# A nanobody against an RNA polymerase alpha subunit domain

An arginine on a loop is the only basic residue at this site, which otherwise offers acidic, small polar and hydrophobic side chains. The target is an RNA polymerase alpha subunit C-terminal domain-containing protein from a Candidatus Rokubacteria bacterium, and the binder is a nanobody. All structures and outcomes here are computed: plausible, but untested by experiment.

Target sequence: MTTGAPEEDEEAEVASSEAYLREALGKTLEELALPARAINALKGADMHVVADLVQKSETDLVDVKNLGEKSIDEIKAALATLGLSLGMRIDPNVLGALGRGIAGELR

Starting nanobody: DVQLQASGGGSVQAGGSLRLSCVASQNISAFYLLGWYRQVPGSQRERVALIAGLYISYAGSVEGRFTISRDNAKNSIYLQMNNLKPEDSAVYYCRARGSDSYWGQGTQVTVSS

Co-folded model of the target and the binder:
């Protein structure tokens, strides 16, 4: 018998999952368990944080200079340890929050 | 532009098990939040289980009995339901959220005592 709060539990759970996502997406590439060669190749393609990387498809990465097939496999494995993948569709609100930080969502 | 097809429901005696499946028309790796919800007629749809990367959450009433999982190769999301109770009877809906949110059409689970 709640009034005026029909989806509060769903919004809270979405907010919790988005906080996890923001933390993972905000990590630097150096925080991935990748060889320096792979990290430098990704930076050369103007990728700096995990958010930049996950929005690329595997096909996009094939075109990155100095990034071989083994490195792409290593990237996929490293993302999987964070529960992430290439080619992700990210809500723009989540992406925008990365620029503002995540103050106030600490637990 | 994404369709989710839920299946695996049915009738089972209390204490039994069922495994729900939800097949997506596109790669589920593109979605950061995958989940199962359920609804009994006359009630609000309630969360059963969510998976977002390494973050997993269950409703307290199903914790320890239900397990959510995913198989990216099969574009599928699963809900393993063990030790089922009559109170678990509902229509179960799968969900995938990325830039937008998509829902399956539901699969009926009926648990008889």
């Amino acid at each position: 018998m709640t009034t005026g709060a029909p989806e509060e539990d769903e919004e809270a759970e979405v907010a919790s999952s988005e906080a996890y996502l923001r933390e993972a997406l905000g990590k630097t590439l150096e925080e991935l368990a990748l060889p320096a060669r792979a990290i430098n190749a990704l930076k050369g393609a103007d990728m700096h944080v995990v958010a930049d990387l996950v929005q690329k498809s595997e096909t996009d990465l094939v075109d990155v200079k100095n990034l071989g097939e083994k490195s792409i496999d290593e990237i996929k494995a490293a993302l999987a340890t964070l529960g992430l993948s290439l080619g992700m569709r990210i809500d723009p609100n989540v992406l925008g929050a990365l620029g503002r930080g995540i103050a106030g969502e600490l637990r | 532009d994404v369709q989710l097809q839920a299946s695996g429901g049915g009738s089972v005696q209390a204490g039994g098990s069922l495994r729900l499946s939800c097949v997506a028309s596109q790669n589920i790796s593109a979605f950061y939040l995958l989940g199962w919800y359920r609804q009994v007629p006359g009630s609000q749809r309630e969360r059963v289980a969510l998976i977002a990367g390494l973050y997993i959450s269950y409703a307290g009433s199903v914790e320890g009995r239900f397990t959510i999982s995913r198989d990216n190769a099969k574009n599928s999301i699963y809900l393993q339901m063990n030790n089922l109770k009559p109170e678990d009877s509902a229509v179960y809906y799968c969900r995938a959220r990325g830039s937008d949110s998509y829902w399956g059409q539901g699969t009926q689970v009926t648990v008889s005592s």

Numbering runs sequentially along each chain rather than by an antibody scheme. The arginine is target R89, and it initially meets binder A30 and F31 in CDR1 and S99 in CDR3. Binder R97 forms salt bridges with target E18 and D91, while CDR2 lies along the target helix carrying E13, S17 and Y20. Each round is built on, and compared with, the best design so far.

## Round 1: Y32→H

Y32→H in CDR1 is predicted to be helpful and is kept. The tyrosine hydrogen-bonds to target E18 and lies against E18 and L21. Histidine gives up E18 but retains L21, contacts I90 and D91, and hydrogen-bonds to the D91 backbone. This grip on the loop may be what the smaller polar ring adds here.

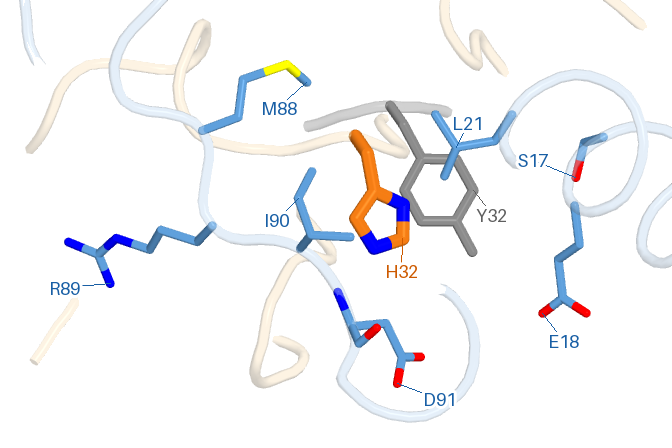
Y32→H near target E18, L21, I90 and D91, with the old side chain gray, the new one orange and target residues blue. In every panel, a dashed line is a polar contact in that particular model; a bond that most other predictions lack is treated as absent in the text.

## Round 2: A52→S

Predicted affinity holds steady with A52→S in CDR2, and alanine stays. Its methyl rests on target S17, whereas serine only grazes S17, Y20 and L21, finding no partner for its hydroxyl. Binder L54 also loses its backbone hydrogen bond to Y20, at no evident cost.

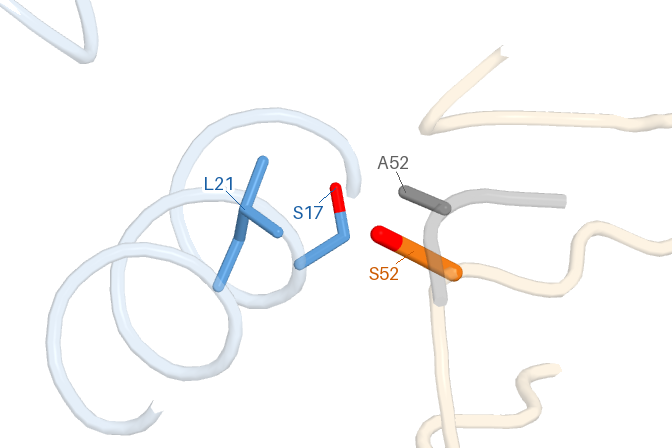
A52→S beside target S17 and L21.

## Round 3: F31→I

With F31→I in CDR1, the modelled interface deteriorates sharply, so the swap is dropped. Phenylalanine only brushes target M88 and R89 in the current design, yet the isoleucine variant cannot be placed reliably. Such light contact does not explain the loss; the ring may help shape CDR1.

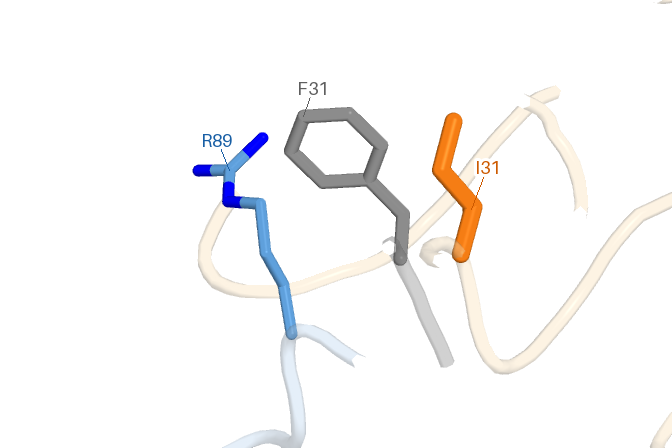
F31→I beside target R89.

## Round 4: S29→N, F31→M and S57→Y

S29→N and F31→M in CDR1, with S57→Y in CDR2, make a much poorer predicted binder and are discarded. Beforehand, S29 skims target S85 and M88, F31 skims M88 and R89, and S57 sits against E13. Afterwards no dependable arrangement emerges. Losing the F31 ring or crowding E13 could each contribute, but this round cannot separate the causes.

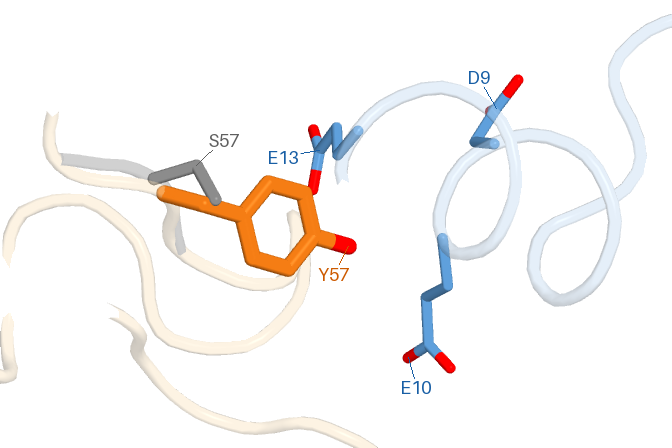
S57→Y near target D9, E10 and E13, with the variant overlaid on the earlier design's pose.

## Round 5: L50→T and Y55→P

The CDR2 pair L50→T and Y55→P is predicted to be tolerated, without a gain, and is not adopted. L50's faint contact with target S17 disappears with threonine. Y55 covers S16, S17 and Y20, while proline reaches only Y20. Elsewhere, binder H32 releases I90 and D91, but S29 gains a backbone hydrogen bond to S85 and R97 meets V14, which may compensate.

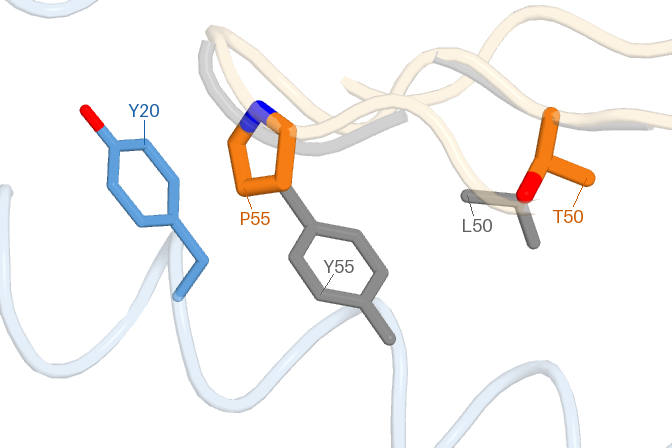
Y55→P and L50→T with target Y20, the old binder overlaid on the new pose.

## Round 6: L54→A

L54→A in CDR2 is predicted to be harmless but no improvement, so leucine remains. Leucine nestles against target Y20, L82 and G83. Alanine keeps the Y20 contact and the backbone hydrogen bond to it, trading the other packing for a backbone-to-backbone bond with L82. A large side chain seems unnecessary here.

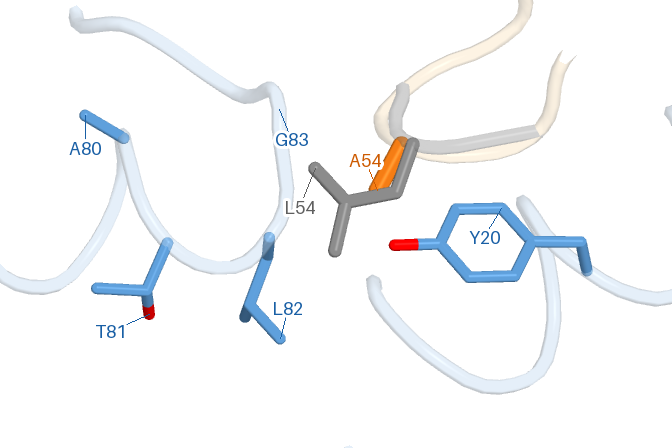
L54→A among target Y20, L82 and G83.

## Round 7: R97→F and S99→A

Predicted affinity falls steeply with R97→F and S99→A in CDR3, and neither is kept. R97 bridges target E18 and D91, and S99 pairs its backbone with that of R89. The variant has no trustworthy placement. Alanine could still make a backbone bond, whereas phenylalanine cannot offset acidic charges, so position 97 is the likelier cause, though it is not tested alone.

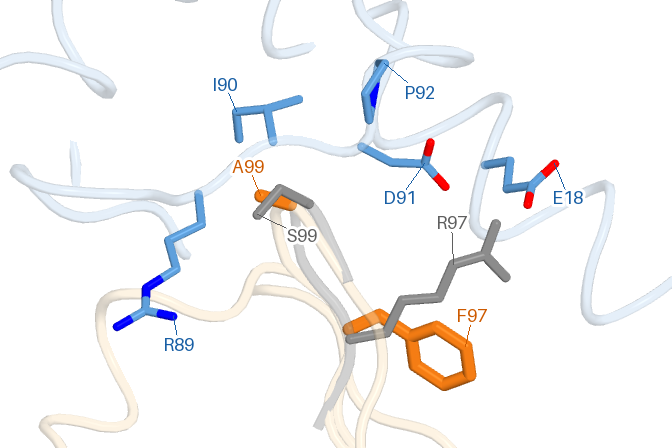
R97→F and S99→A near target E18, R89 and D91, with the variant overlaid on the earlier design's pose.

## Round 8: Y55→P and Y58→I

Y55→P and Y58→I in CDR2 leave predicted affinity essentially unchanged and are set aside. Proline again keeps target Y20 while giving up S16 and S17, and neither residue at 58 makes lasting contact. Binder R97 picks up V14, while H32 loses its packing on D91 and backbone hydrogen bonds vanish from L54 to Y20 and G98 to D91. Tyrosine at 55 appears dispensable in this setting.

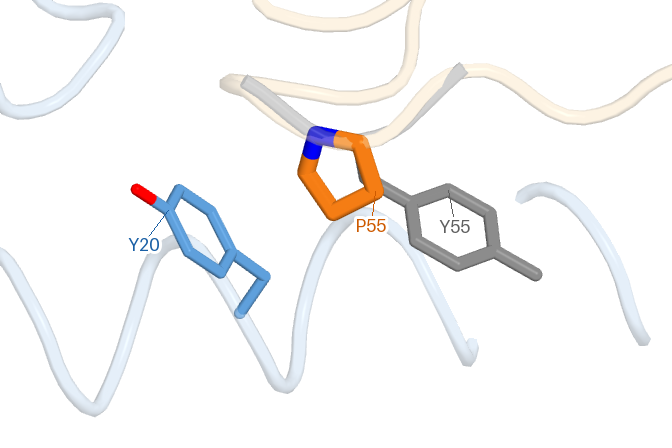
Y55→P beside target Y20, with the old binder overlaid on the new pose.

## Round 9: S99→W

The modelled interface improves with S99→W in CDR3, which joins H32 in the best design so far. Serine's backbone hydrogen bond to target R89 gives way to tryptophan lying against that residue. A broad aromatic face suits arginine's long chain and flat, charged tip, which probably outweighs the lost bond.

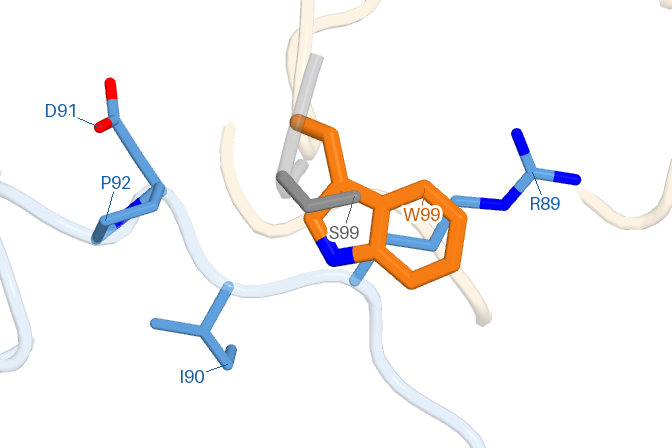
S99→W beside target R89, I90, D91 and P92.

## Round 10: A52→G

A52→G in CDR2 is predicted to be severely damaging and is rejected. Alanine sits on target S17; with glycine, the complex has no reliable geometry. Removing the side chain may leave a gap against the helix or make the loop too flexible.

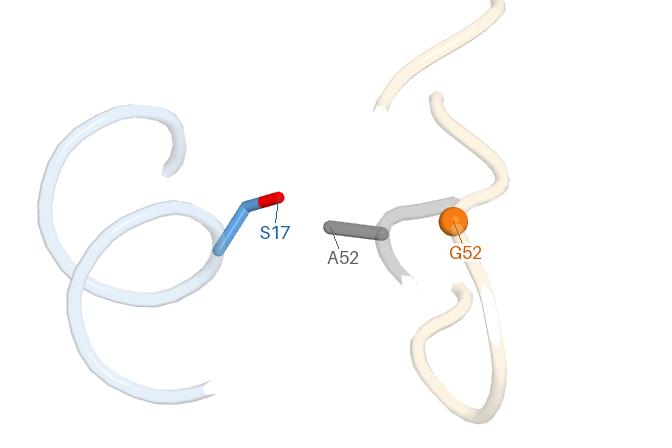
A52→G beside target S17.

## Round 11: A30→E and H32→I

Together, A30→E and H32→I in CDR1 give a better predicted binder, and both are carried forward. Glutamate preserves alanine's packing and backbone hydrogen bond with target R89 and adds a salt bridge to it. Isoleucine keeps the hydrophobic contact with L21 but loses histidine's hold on I90 and D91. Binder A52 now meets L21, and Q26 loses a hydrogen bond to R89. The new charge pair is an appealing explanation, but neither swap is isolated.

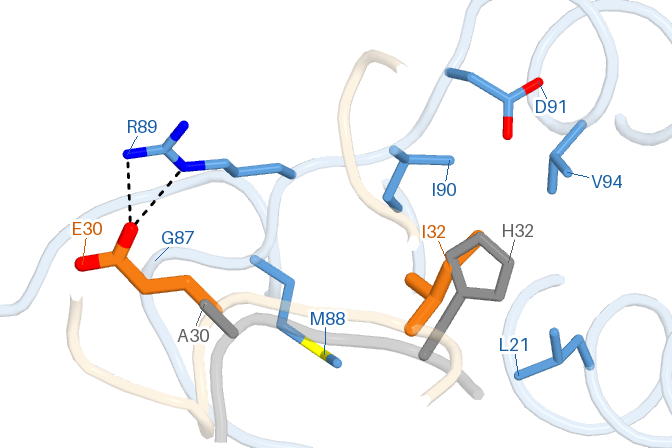
A30→E and H32→I near target L21, R89, I90 and D91.

## Round 12: A52→N

Predicted affinity drops heavily with A52→N in CDR2, so alanine is retained. It now rests against target L21, and the asparagine variant yields no credible complex. A larger, polar amide may be hard to accommodate there with the present neighbours.

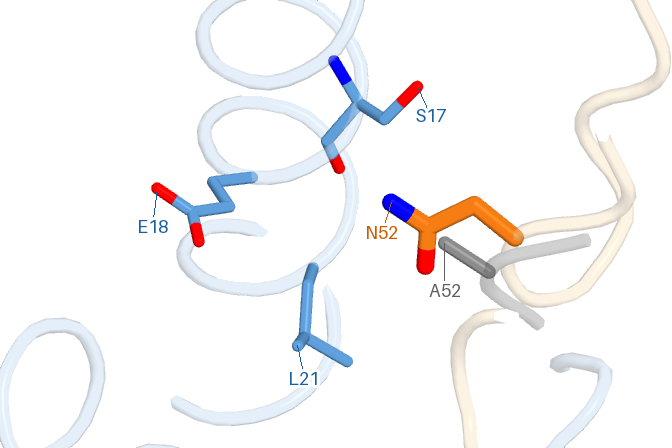
A52→N beside target S17, E18 and L21.

## Round 13: L54→Q

The CDR2 swap L54→Q is predicted to be very harmful and is abandoned. Leucine fits against target Y20, L82 and G83 and bonds to Y20 through its backbone, while glutamine leaves the binder's position uncertain. Since alanine is tolerated, the likely problem is a long polar side chain in a largely hydrophobic spot.

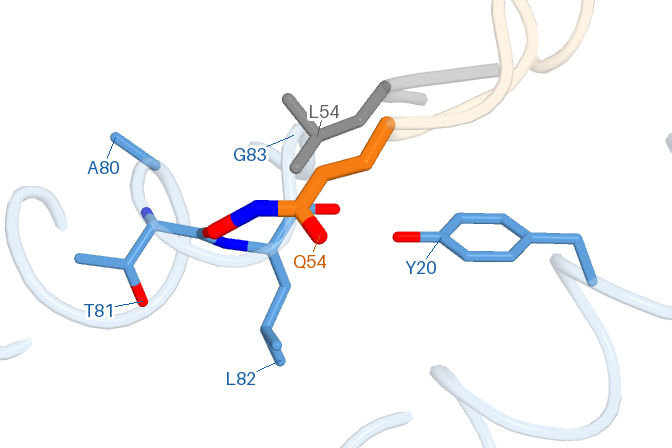
L54→Q among target Y20, L82 and G83.

## Round 14: A52→N and R97→K

Combining A52→N in CDR2 with R97→K in CDR3 produces a far poorer predicted binder, which is not pursued. A52 touches target L21 and R97 bridges E18 and D91, but the variant finds no convincing fit. Asparagine alone already has this effect, so the round says little about lysine.

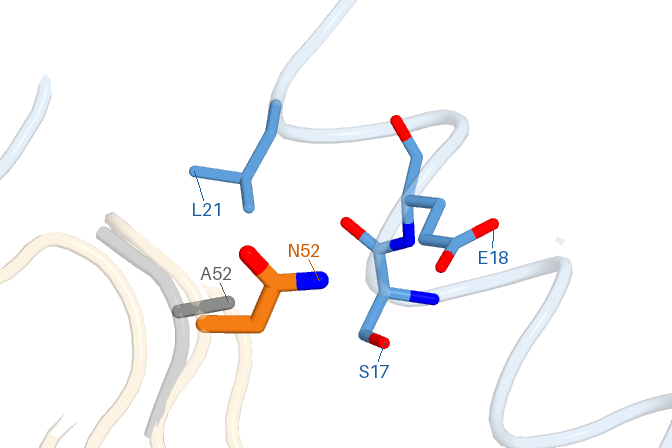
A52→N near target S17, E18 and L21, with the variant overlaid on the earlier design's pose.

## Round 15: S57→K and R97→I

The modelled interface deteriorates badly under S57→K in CDR2 and R97→I in CDR3, and both are dropped. S57 only brushes target E13, while R97 pairs with E18 and D91; the variant cannot be positioned with any certainty. As in round 7, an uncharged residue at 97 is a suspect, though lysine at 57 may share the blame.

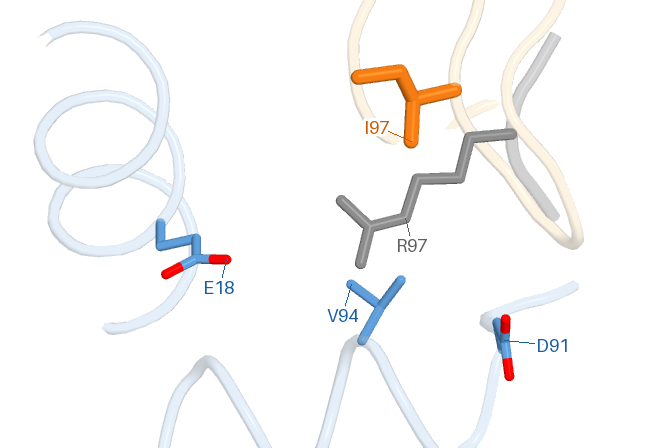
R97→I near target E18, D91 and V94.

## Round 16: I32→Y, A52→N and R97→K

I32→Y, A52→N and R97→K, one in each CDR, are jointly predicted to be advantageous and form the new best design so far. Isoleucine touches target L21 alone, whereas tyrosine spans E18, L21, I90 and D91 and hydrogen-bonds to E18. Asparagine exchanges alanine's L21 contact for packing on S17 and hydrogen bonds to its side chain and backbone. Lysine preserves the salt bridges to E18 and D91. Binder Y55 and S57 settle against E13, while L54 loses its backbone bond to Y20.

This design differs from round 14 only at position 32, so tyrosine is what rescues the combination. Perhaps it seats the binder so that N52 can face S17. Although histidine is preferred in round 1, the best residue at 32 seems to depend on its neighbours.

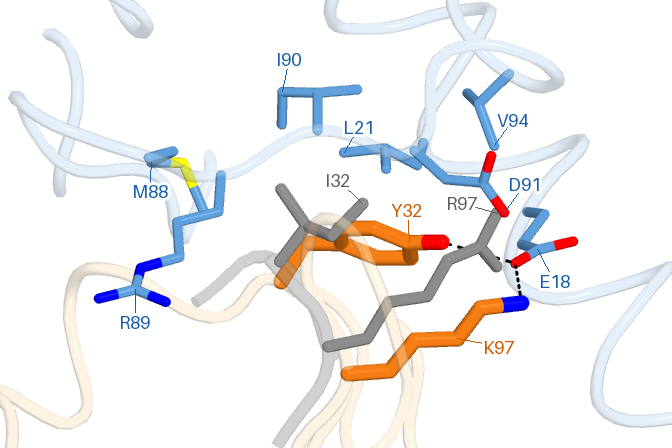
I32→Y and R97→K near target E18, L21, I90 and D91.

## Round 17: S29→A

S29→A in CDR1 makes no appreciable difference to predicted affinity, and serine stays. It lightly touches target S85, L86 and M88, while alanine makes a backbone hydrogen bond to S85. The hydroxyl seems to contribute little.

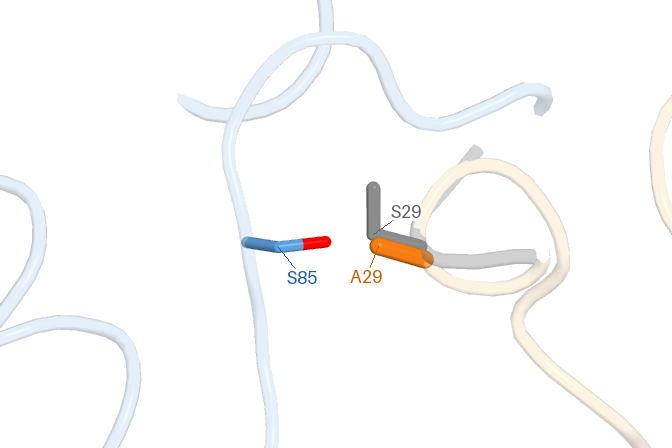
S29→A beside target S85.

## The resulting design

The round 16 design is the best overall, with a confidently modelled interface and much higher predicted affinity than the start. Its net swaps are A30→E, A52→N, R97→K and S99→W, with position 32 back at tyrosine.

Final nanobody: DVQLQASGGGSVQAGGSLRLSCVASQNISEFYLLGWYRQVPGSQRERVALINGLYISYAGSVEGRFTISRDNAKNSIYLQMNNLKPEDSAVYYCRAKGWDSYWGQGTQVTVSS

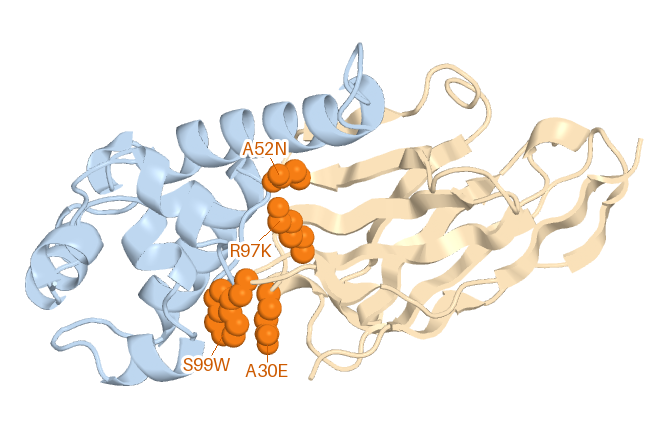
The whole final complex, with the target pale blue, the binder pale orange and side chains that differ from the start as orange spheres.

## What this target wants

Around target R89, the predictions favor tryptophan at binder position 99, the original phenylalanine at 31, and glutamate at 30, although the glutamate is never tested alone. For target E18 and D91, they favor arginine or lysine at 97. Both variants lacking that charge fare far worse, though each carries another swap.

Binder position 32 needs to cover target L21. Histidine, isoleucine and tyrosine all do, but tyrosine also links E18 to the loop and is favored alongside N52 and K97. Position 52 accepts alanine or serine, while asparagine works only in that combination. Against target Y20 and L82, position 54 favors a nonpolar side chain, large or small. Binder Y55 and S57 hydrogen-bond to target E13 in the final model, though position 55 tolerates proline in earlier designs.

The predictions argue against isoleucine at 31, glycine at 52, glutamine at 54, hydrophobic residues at 97, and asparagine at 52 paired with isoleucine at 32. They favor choosing the residues at 32 and 52 together.